Nanobody design against a 4Fe-4S ferredoxin

The target is a 4Fe-4S ferredoxin from Eubacteriales, or possibly one domain of it: MHYGMVIDLARCIGCTACTVACKTHNVTPKDIAWAQVLVEEKGKYPNSNIESTPVLCMHCQNAPCISACPTGASYRDDSGIVHIKKDKCIGCRACMVSCPYNARKFSFGDAQSYYPGKETTPLEKVQQTKFPKGVVSKCEFCYERLAEGLLPACVATCPAHARIFGDLDNPVSQVSILIAQKSGQPLHPQVGTKPSVYYLPR

The starting binder is a nanobody (VHH): EVQLVESGGGVVQPGGSLRLSCVASRIISSLSMMAWYRQTPGNQRDWLATINSEGETGYADSVKGRFTVSRDNAKNTVYLQMNSLRPEDTALYYCRDLRRAYWGQGTLVTVSS

Co-folded model of the target and the binder:
């Protein structure tokens, strides 16, 4: 088993539903987004085009963030998911610097209340527990949802059906077939991180 | 940067067989997914077969039962055994490492009498 994701850039409409679903499911602070949609304008007005690229942690098989971690807080499990043990994270941020995808985020502990000057909401209290000051966080491939037989939140929410999730080791899985048939490629393959997220070209 | 080199193409009569080889200039890392494709002039590359590091395989319906993909890890080589060849199998054949963006240069197979 090697969990991976295919993102079909020709189908992606740039709606950011994946960002919202990820924030809701993972209760990320106001200033932290694990799933992002990068928007780039190509060409010059009036012949310009808008290109949207959904990004998240690539759960790399040759992960520089793991190699950079001095405490072993960052590790990869047998299914290929890269994890962070919060109790071992010392906040050094070496993993953030080493990640070529900018997938790792840091909690400075200054996340503003949604209602300044008032008591924290129940959701904010859960959030404070999950995002303690001085630790790094990132996309977790929704491993808790996977354990329940559910797809990642960003996959389940996509209205364009641009995200496919499955077993990259199975040659007949939908993700493997799509990569083969539509020439799927990871971002920045030259850096040698061996990402588990593949993009189908426009 | 890593180059894949296909070989074993040639001219063969209908009903004949050929075995294609694909060798990396370096050892194929992870022994990951390797795939075979073919391309006729003016058309997109068609996926034919895939093999993973454990030797598990998948085939396109168009070649299932006639083509067999295999690998020899000691030789860092992936093979495509093509049997019962037909004129419509005439194409340029490529291999690809699906974990990386590497393509070979292709090897030409011509099926004609």
């Amino acid at each position: 088993m090697h969990y991976g994701m295919v993102i079909d850039l020709a189908r992606c409409i740039g709606c950011t539903a994946c960002t919202v679903a990820c924030k809701t499911h993972n209760v990320t602070p106001k200033d932290i987004a694990w799933a992002q949609v990068l928007v780039e304008e190509k060409g010059k007005y009036p012949n310009s085009n808008i290109e949207s690229t959904p990004v998240l942690c690539m759960h790399c098989q040759n992960a520089p963030c793991i190699s950079a971690c001095p405490t072993g807080a960052s590790y990869r499990d047998d299914s290929g998911i890269v994890h962070i043990k919060k109790d071992k994270c010392i906040g050094c941020r070496a993993c953030m610097v080493s990640c070529p995808y900018n997938a790792r985020k840091f909690s400075f502990g200054d996340a503003q209340s949604y209602y300044p000057g008032k008591e924290t909401t129940p959701l904010e209290k859960v959030q404070q527990t999950k995002f303690p000051k001085g630790v790094v966080s990132k996309c977790e491939f929704c491993y808790e949802r996977l354990a329940e037989g559910l797809l990642p939140a960003c996959v389940a929410t996509c209205p364009a059906h641009a995200r496919i999730f499955g077993d990259l080791d199975n040659p007949v899985s939908q993700v493997s077939i799509l990569i083969a048939q539509k020439s799927g490629q990871p971002l920045h393959p030259q850096v040698g991180t061996k990402p588990s997220v593949y993009y189908l070209p426009r | 940067e890593v180059q894949l080199v296909e070989s074993g193409g040639g001219v063969v009569q209908p009903g004949g067989s050929l075995r294609l080889s694909c060798v990396a200039s370096r050892i194929i890392s992870s022994l990951s997914m390797m795939a075979w494709y073919r391309q006729t002039p003016g058309n997109q590359r068609d996926w034919l077969a895939t093999i993973n590091s454990e030797g598990e395989t998948g085939y396109a319906d168009s070649v299932k039962g006639r083509f067999t993909v295999s690998r020899d890890n000691a030789k860092n080589t992936v093979y495509l055994q093509m049997n019962s060849l037909r004129p419509e199998d005439t194409a340029l054949y490529y291999c690809r490492d699906l974990r990386r963006a590497y393509w070979g240069q292709g090897t030409l197979v011509t099926v004609s009498s």

The site lies mostly near the target's C-terminus. It takes in loop residues such as Leu168, Asp169, Pro171, Val172, Gly184, Gln185 and Lys194, helical residues including Ile177, Ile179, Ala180 and Gln181, and the strand residue Tyr198, with His2 and Gln61 joining from earlier in the chain. Numbering runs sequentially along each chain and follows no antibody scheme.

Every structure here, and every verdict on whether a change helps or harms binding, is computed rather than measured. Each round makes replacements in the working design, the best so far, and is compared with it. At the outset this is the starting nanobody, which the model cannot place on the target with confidence.

Round 1. Q: What does S29I, in the binder's CDR1, do? A: It is predicted to weaken binding. A small polar side chain becomes a branched hydrophobic one, but neither version has a reliable position on the target, so there are no contacts to explain the loss. Ser29 stays.

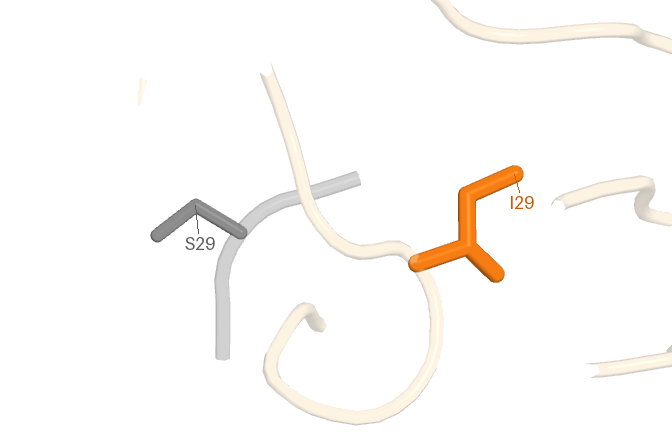
S29I, with the old binder laid onto the new pose and no target residue near enough to draw; in all close-ups the old side chain is gray, the new one orange and target residues blue. Each close-up shows one of several predicted models, with close polar atoms joined by dashes; only those that persist from model to model count as bonds in the text.

Round 2. Q: How does G58I, in CDR2, fare? A: The variant is less likely to bind, by the model. Isoleucine adds considerable bulk and restricts the backbone where glycine left it free. Either could matter, but the placement is uncertain both before and after, and the cause remains open. The replacement is dropped.

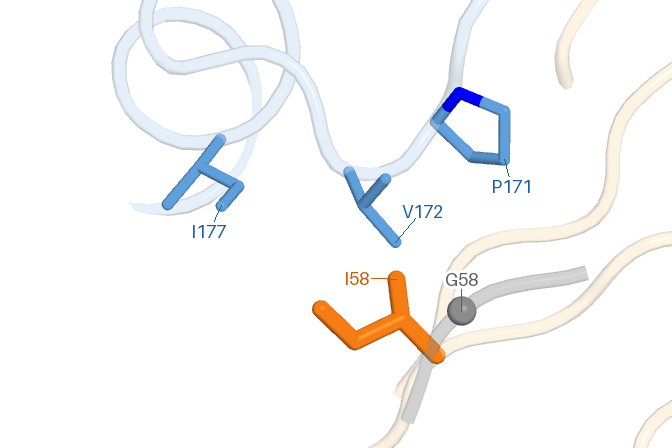
G58I, shown with target residues Pro171, Val172 and Ile177.

Round 3. Q: What follows from R99K, in CDR3? A: This nanobody is predicted to bind more weakly. Lysine keeps the positive charge but lacks arginine's flat guanidinium group, which can donate hydrogen bonds in several directions. Charge alone may not be enough here, although without a trustworthy complex no particular contact can be blamed. Arg99 is retained.

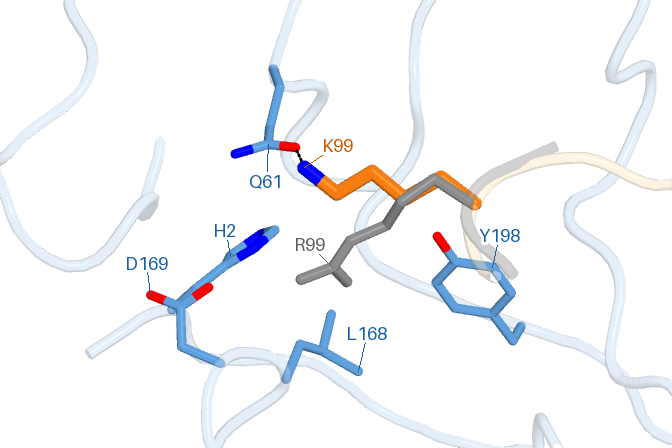
R99K, with His2, Gln61, Leu168, Asp169 and Tyr198 of the target.

Round 4. Q: What is the effect of G58A, in CDR2? A: It is predicted to strengthen binding greatly. The nanobody now takes a definite position, with its Ala58 resting against the target's Pro171 and Val172. A methyl group suits these nonpolar side chains, and alanine may also steady the binder's backbone. Since isoleucine did worse than glycine, the likely lesson is that this spot takes only a small side chain. G58A enters the working design.

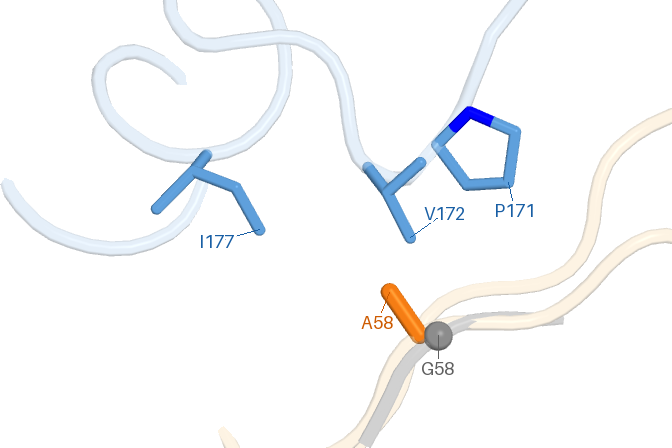
G58A, beside the target's Pro171, Val172 and Ile177.

Round 5. Q: What happens with T57D/L98Y, in CDR2 and CDR3? A: The pair is much less likely to bind, by the model. Binder residue 57 only grazes the target's Pro171 and Val172, whether threonine or aspartate. The binder's Leu98 lay against target Ala180, and Tyr98 keeps that contact, extends to Ile179 and hydrogen-bonds to Ser176. Elsewhere, binder Arg99 gains contact with target Tyr198, while binder Arg96 loses its hydrogen bond to the backbone of target Gly184. The larger ring may shift CDR3, or the new charge may be unwelcome, but the two effects cannot be separated. Both replacements are discarded.

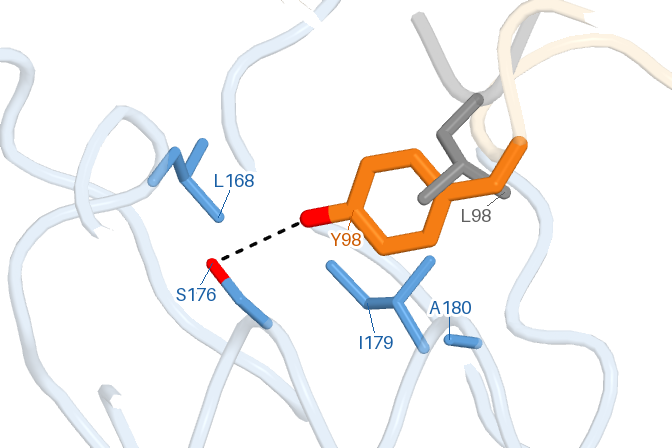
L98Y, with target residues Leu168, Ser176, Ile179 and Ala180.

Round 6. Q: How does I28G/S30R, both in CDR1, compare? A: The variant is predicted to bind more tightly. Binder residue 28 makes no lasting contact with the target in either form. Ser30 brushed the target's Lys194, whereas Arg30 has no consistent partner, so the contacts do not explain the gain. A change in the loop's shape or flexibility is possible, and neither replacement can be credited alone. Both are carried forward.

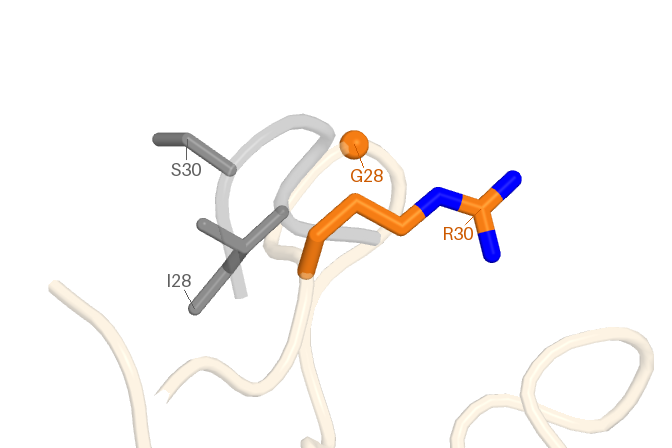
S30R and I28G, with the old binder laid onto the new pose and no target residue close enough to appear.

Round 7. Q: What comes of S32E, in CDR1? A: It is predicted to strengthen binding. The binder's Ser32 had no regular contact with the target, but Glu32 forms a salt bridge with the target's Lys194. Glutamate supplies both the length and the negative charge to meet that lysine, which plausibly accounts for the gain. S32E joins the working design.

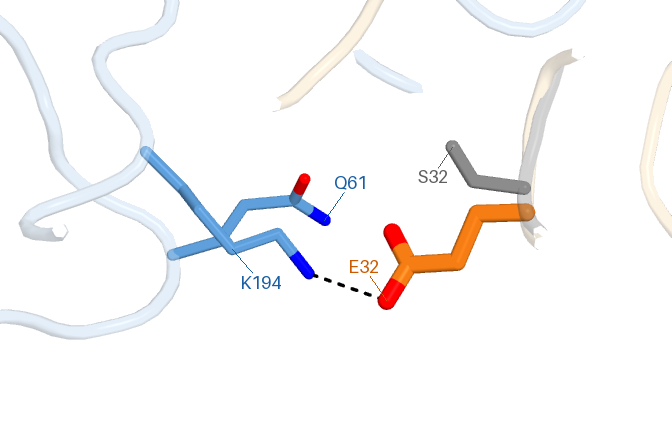
S32E, with the target's Gln61 and Lys194.

Round 8. Q: What does T57H do in CDR2? A: Predicted binding is essentially unchanged. Like the threonine before it, the binder's His57 only skims the target's Pro171 and Val172. A side chain so lightly engaged can apparently become a ring without gaining or losing much. The working design keeps Thr57.

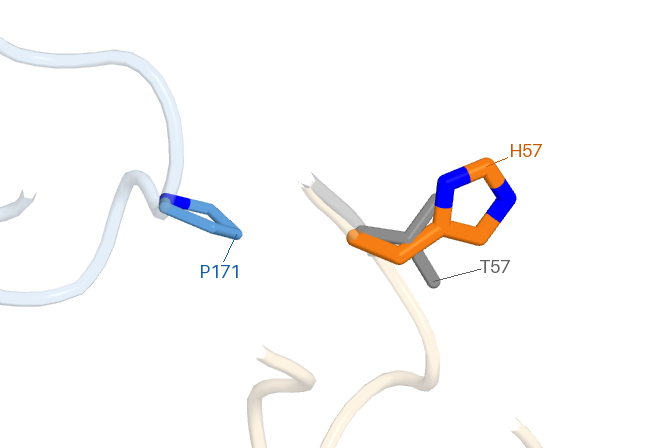
T57H, next to target Pro171.

Round 9. Q: How does the binder respond to N52F, in CDR2? A: It is far less likely to bind, by the model. The binder's Asn52 hydrogen-bonds to the backbone of target Asp169 and lies against Pro171. With Phe52, the model can no longer settle on a position for the nanobody. Phenylalanine's side chain cannot make that hydrogen bond and needs more room, so a compact polar residue seems to suit this stretch of target loop. Asn52 stays.

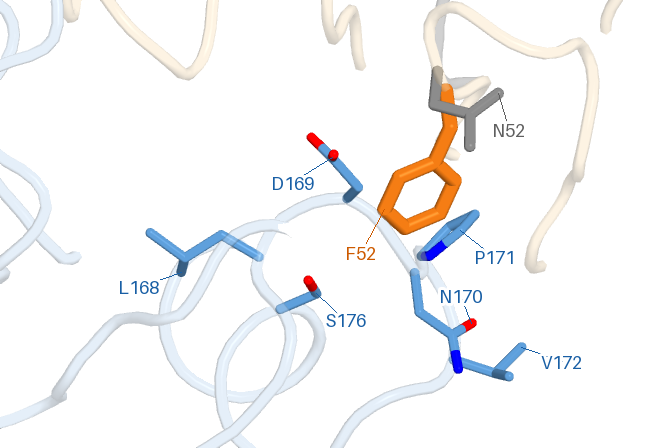
N52F, with the variant laid onto the earlier design's pose, among target residues including Asp169, Asn170, Pro171 and Val172.

Round 10. Q: What is the result of T50F, also in CDR2? A: It is predicted to weaken binding sharply. The binder's Thr50 sits against target Pro171. In the variant the nanobody docks differently, and Phe50 meets the target's Ile90 and Cys92 instead. The ring probably does not fit where threonine did, and its new hydrophobic contacts belong to an arrangement the model favors much less. Thr50 is kept.

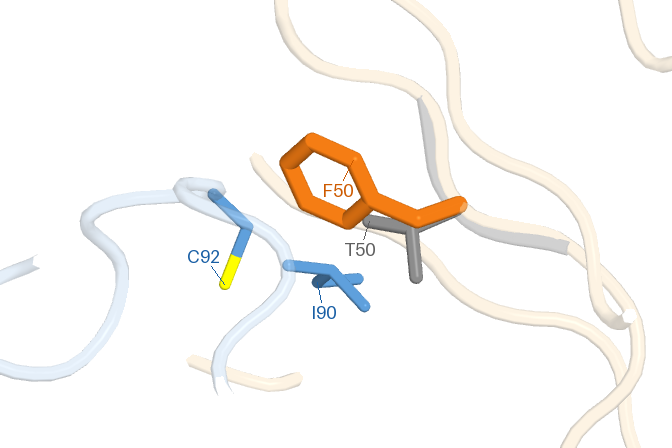
T50F, with the old binder laid onto the new pose and target residues Ile90 and Cys92 drawn.

Round 11. Q: What about A58I, in CDR2? A: The variant is predicted to bind much more weakly. The binder's Ile58 keeps alanine's contacts with target Pro171 and Val172 and also reaches Ile177. However, binder Trp47 loses its own contact with Ile177 and binder Thr50 comes away from Pro171, while binder Arg100 comes up against target Lys194. The larger side chain seems to gain contact by displacing its neighbors, in keeping with the result for isoleucine in round 2. Ala58 remains.

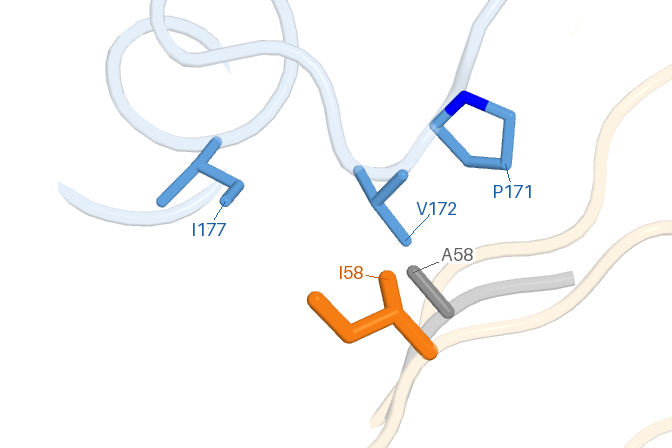
A58I, with Pro171, Val172 and Ile177 of the target.

Round 12. Q: How does A58R/R99L, in CDR2 and CDR3, turn out? A: Binding is much less likely, by the model. In the working design, binder Ala58 touches target Pro171 and Val172, while binder Arg99 hydrogen-bonds to target His2 and Gln61 and forms a salt bridge with Asp169. The variant adopts another orientation. Its Arg58 lies against target Ile90 and hydrogen-bonds to the backbone of Ile90 and Gly91, close to the like-charged Arg93, and its Leu99 meets target Ala94 and Val97. Crowding at 58 and the loss of polar bonds at 99 could each upset the original fit, and their shares are unknown. Neither replacement is kept.

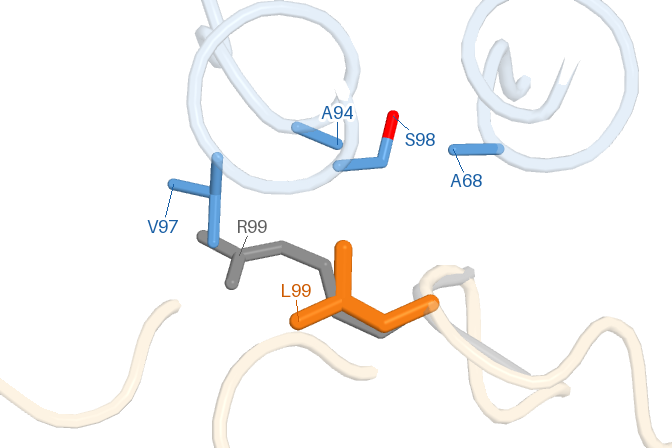
R99L, with the old binder laid onto the new pose, near target residues Ala68, Ala94, Val97 and Ser98.

Round 13. Q: What does R99F, in CDR3, do on its own? A: It is predicted to weaken binding severely. The binder's Phe99 nestles against the target's Leu168, Ile179 and Tyr198, and its backbone hydrogen-bonds to Tyr198. Arginine's links to target His2, Gln61 and Asp169 are gone. The ring finds suitable hydrophobic neighbors, yet they appear to be a poor exchange for the salt bridge and side-chain hydrogen bonds. The working design is unchanged.

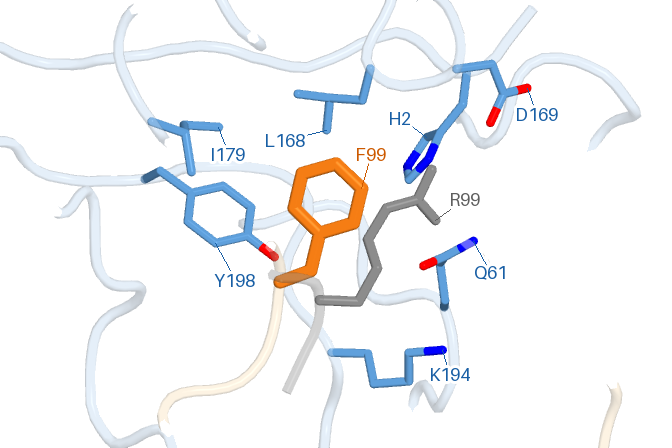
R99F, among target residues including His2, Gln61, Leu168, Asp169, Ile179 and Tyr198.

Round 14. Q: What is the effect of E56V/T57I, side by side in CDR2? A: The pair is predicted to bind more weakly. Binder Val56 lies against target Pro171 just as Glu56 did, and binder Ile57 has the same glancing contact with Pro171 and Val172 as Thr57. The contacts therefore do not account for the loss. Both residues become more hydrophobic without finding new partners, and the result cannot be assigned to either one. Glu56 and Thr57 stay.

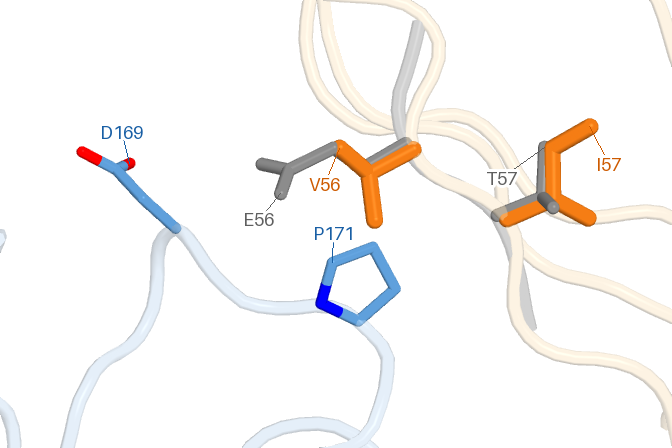
E56V and T57I, with the target's Asp169 and Pro171.

Round 15. Q: How does R99Y, in CDR3, fare? A: It is less likely to bind, by the model. The binder's Tyr99 gives up arginine's bonds to target His2, Gln61 and Asp169. Like phenylalanine, it contacts Leu168, Ile179 and Tyr198 and bonds to Tyr198 through its backbone, but it also hydrogen-bonds to target Ser176 and the backbone of Leu168. These additions may be why the drop is milder than with phenylalanine. Binder Leu98 gains contact with target Ile179, while binder Tyr37 no longer rests against Ala180 and binder Arg96 loses its bond to the Gly184 backbone. The replacement is not adopted.

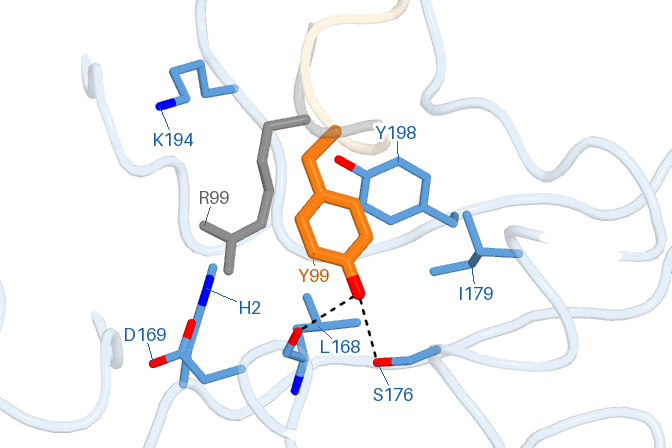
R99Y, with target residues including Leu168, Asp169, Ser176, Ile179 and Tyr198.

Round 16. Q: What follows from R99N, in CDR3? A: The variant is predicted to bind far more weakly. The binder's Asn99 still hydrogen-bonds to target Gln61 and adds a bond to Tyr198, but the bond to His2 and the salt bridge with Asp169 disappear. Binder Ala101 gains contact with target Pro189, and binder Ala58 loses touch with Val172. Asparagine is polar but short and neutral. Taken with the other variants, this suggests that the position needs arginine's combination of reach, charge and hydrogen bonding. Arg99 stays.

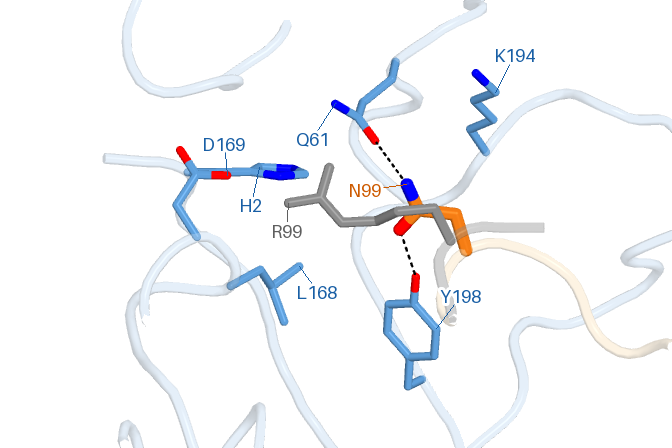
R99N, with the target's His2, Gln61, Leu168, Asp169, Lys194 and Tyr198.

The best design overall is the working design from round 7, carrying I28G/S30R/S32E/G58A. It has a confidently modelled interface and is predicted to bind much more tightly than the starting nanobody.

Its sequence is: EVQLVESGGGVVQPGGSLRLSCVASRIGSRLEMMAWYRQTPGNQRDWLATINSEGETAYADSVKGRFTVSRDNAKNTVYLQMNSLRPEDTALYYCRDLRRAYWGQGTLVTVSS

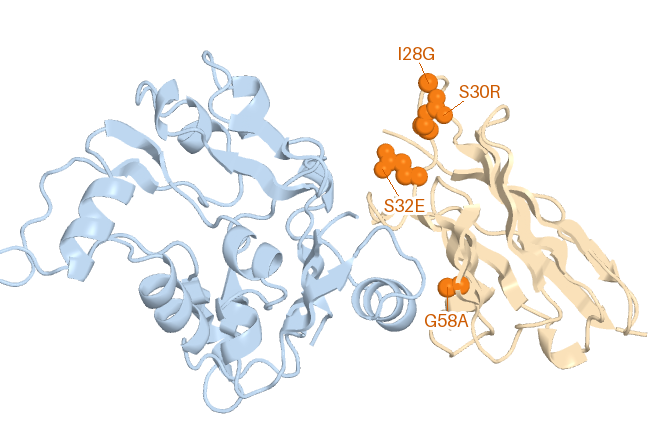
The whole final complex, with the target pale blue, the binder pale orange and the side chains that differ from the start as orange spheres.

What does this target want from a binder? Around the target's Pro171 and Val172, the predictions favor a close fit by modest CDR2 side chains: alanine at 58, threonine at 50, and asparagine at 52 to bond with the Asp169 backbone. They also favor two well-placed charges, binder Arg99 to engage target Asp169, His2 and Gln61, and binder Glu32 to pair with target Lys194. Gly28 and Arg30 are favored as a pair, for reasons the contacts do not reveal.

The rest of the modelled interface is not tested residue by residue. The binder's framework Trp47 covers target Ile177, Ala180 and Gln181, while its Tyr37 and Leu98 lie against Ala180, with Tyr37 also bonding to that residue's backbone. Binder Arg96 bonds to the Gly184 backbone, and binder Met33, Glu56 and Ala101 touch target Asp169, Pro171 and Gln185, respectively. Binder Arg100 sits near the like-charged target Lys194, a possible weak point.

The predictions argue against bulky side chains at binder positions 50, 52 and 58, against replacing Arg99 even with lysine, and against making 56 and 57 hydrophobic together. Above all, they disfavor a larger side chain that gains contacts of its own at the cost of those its neighbors already make.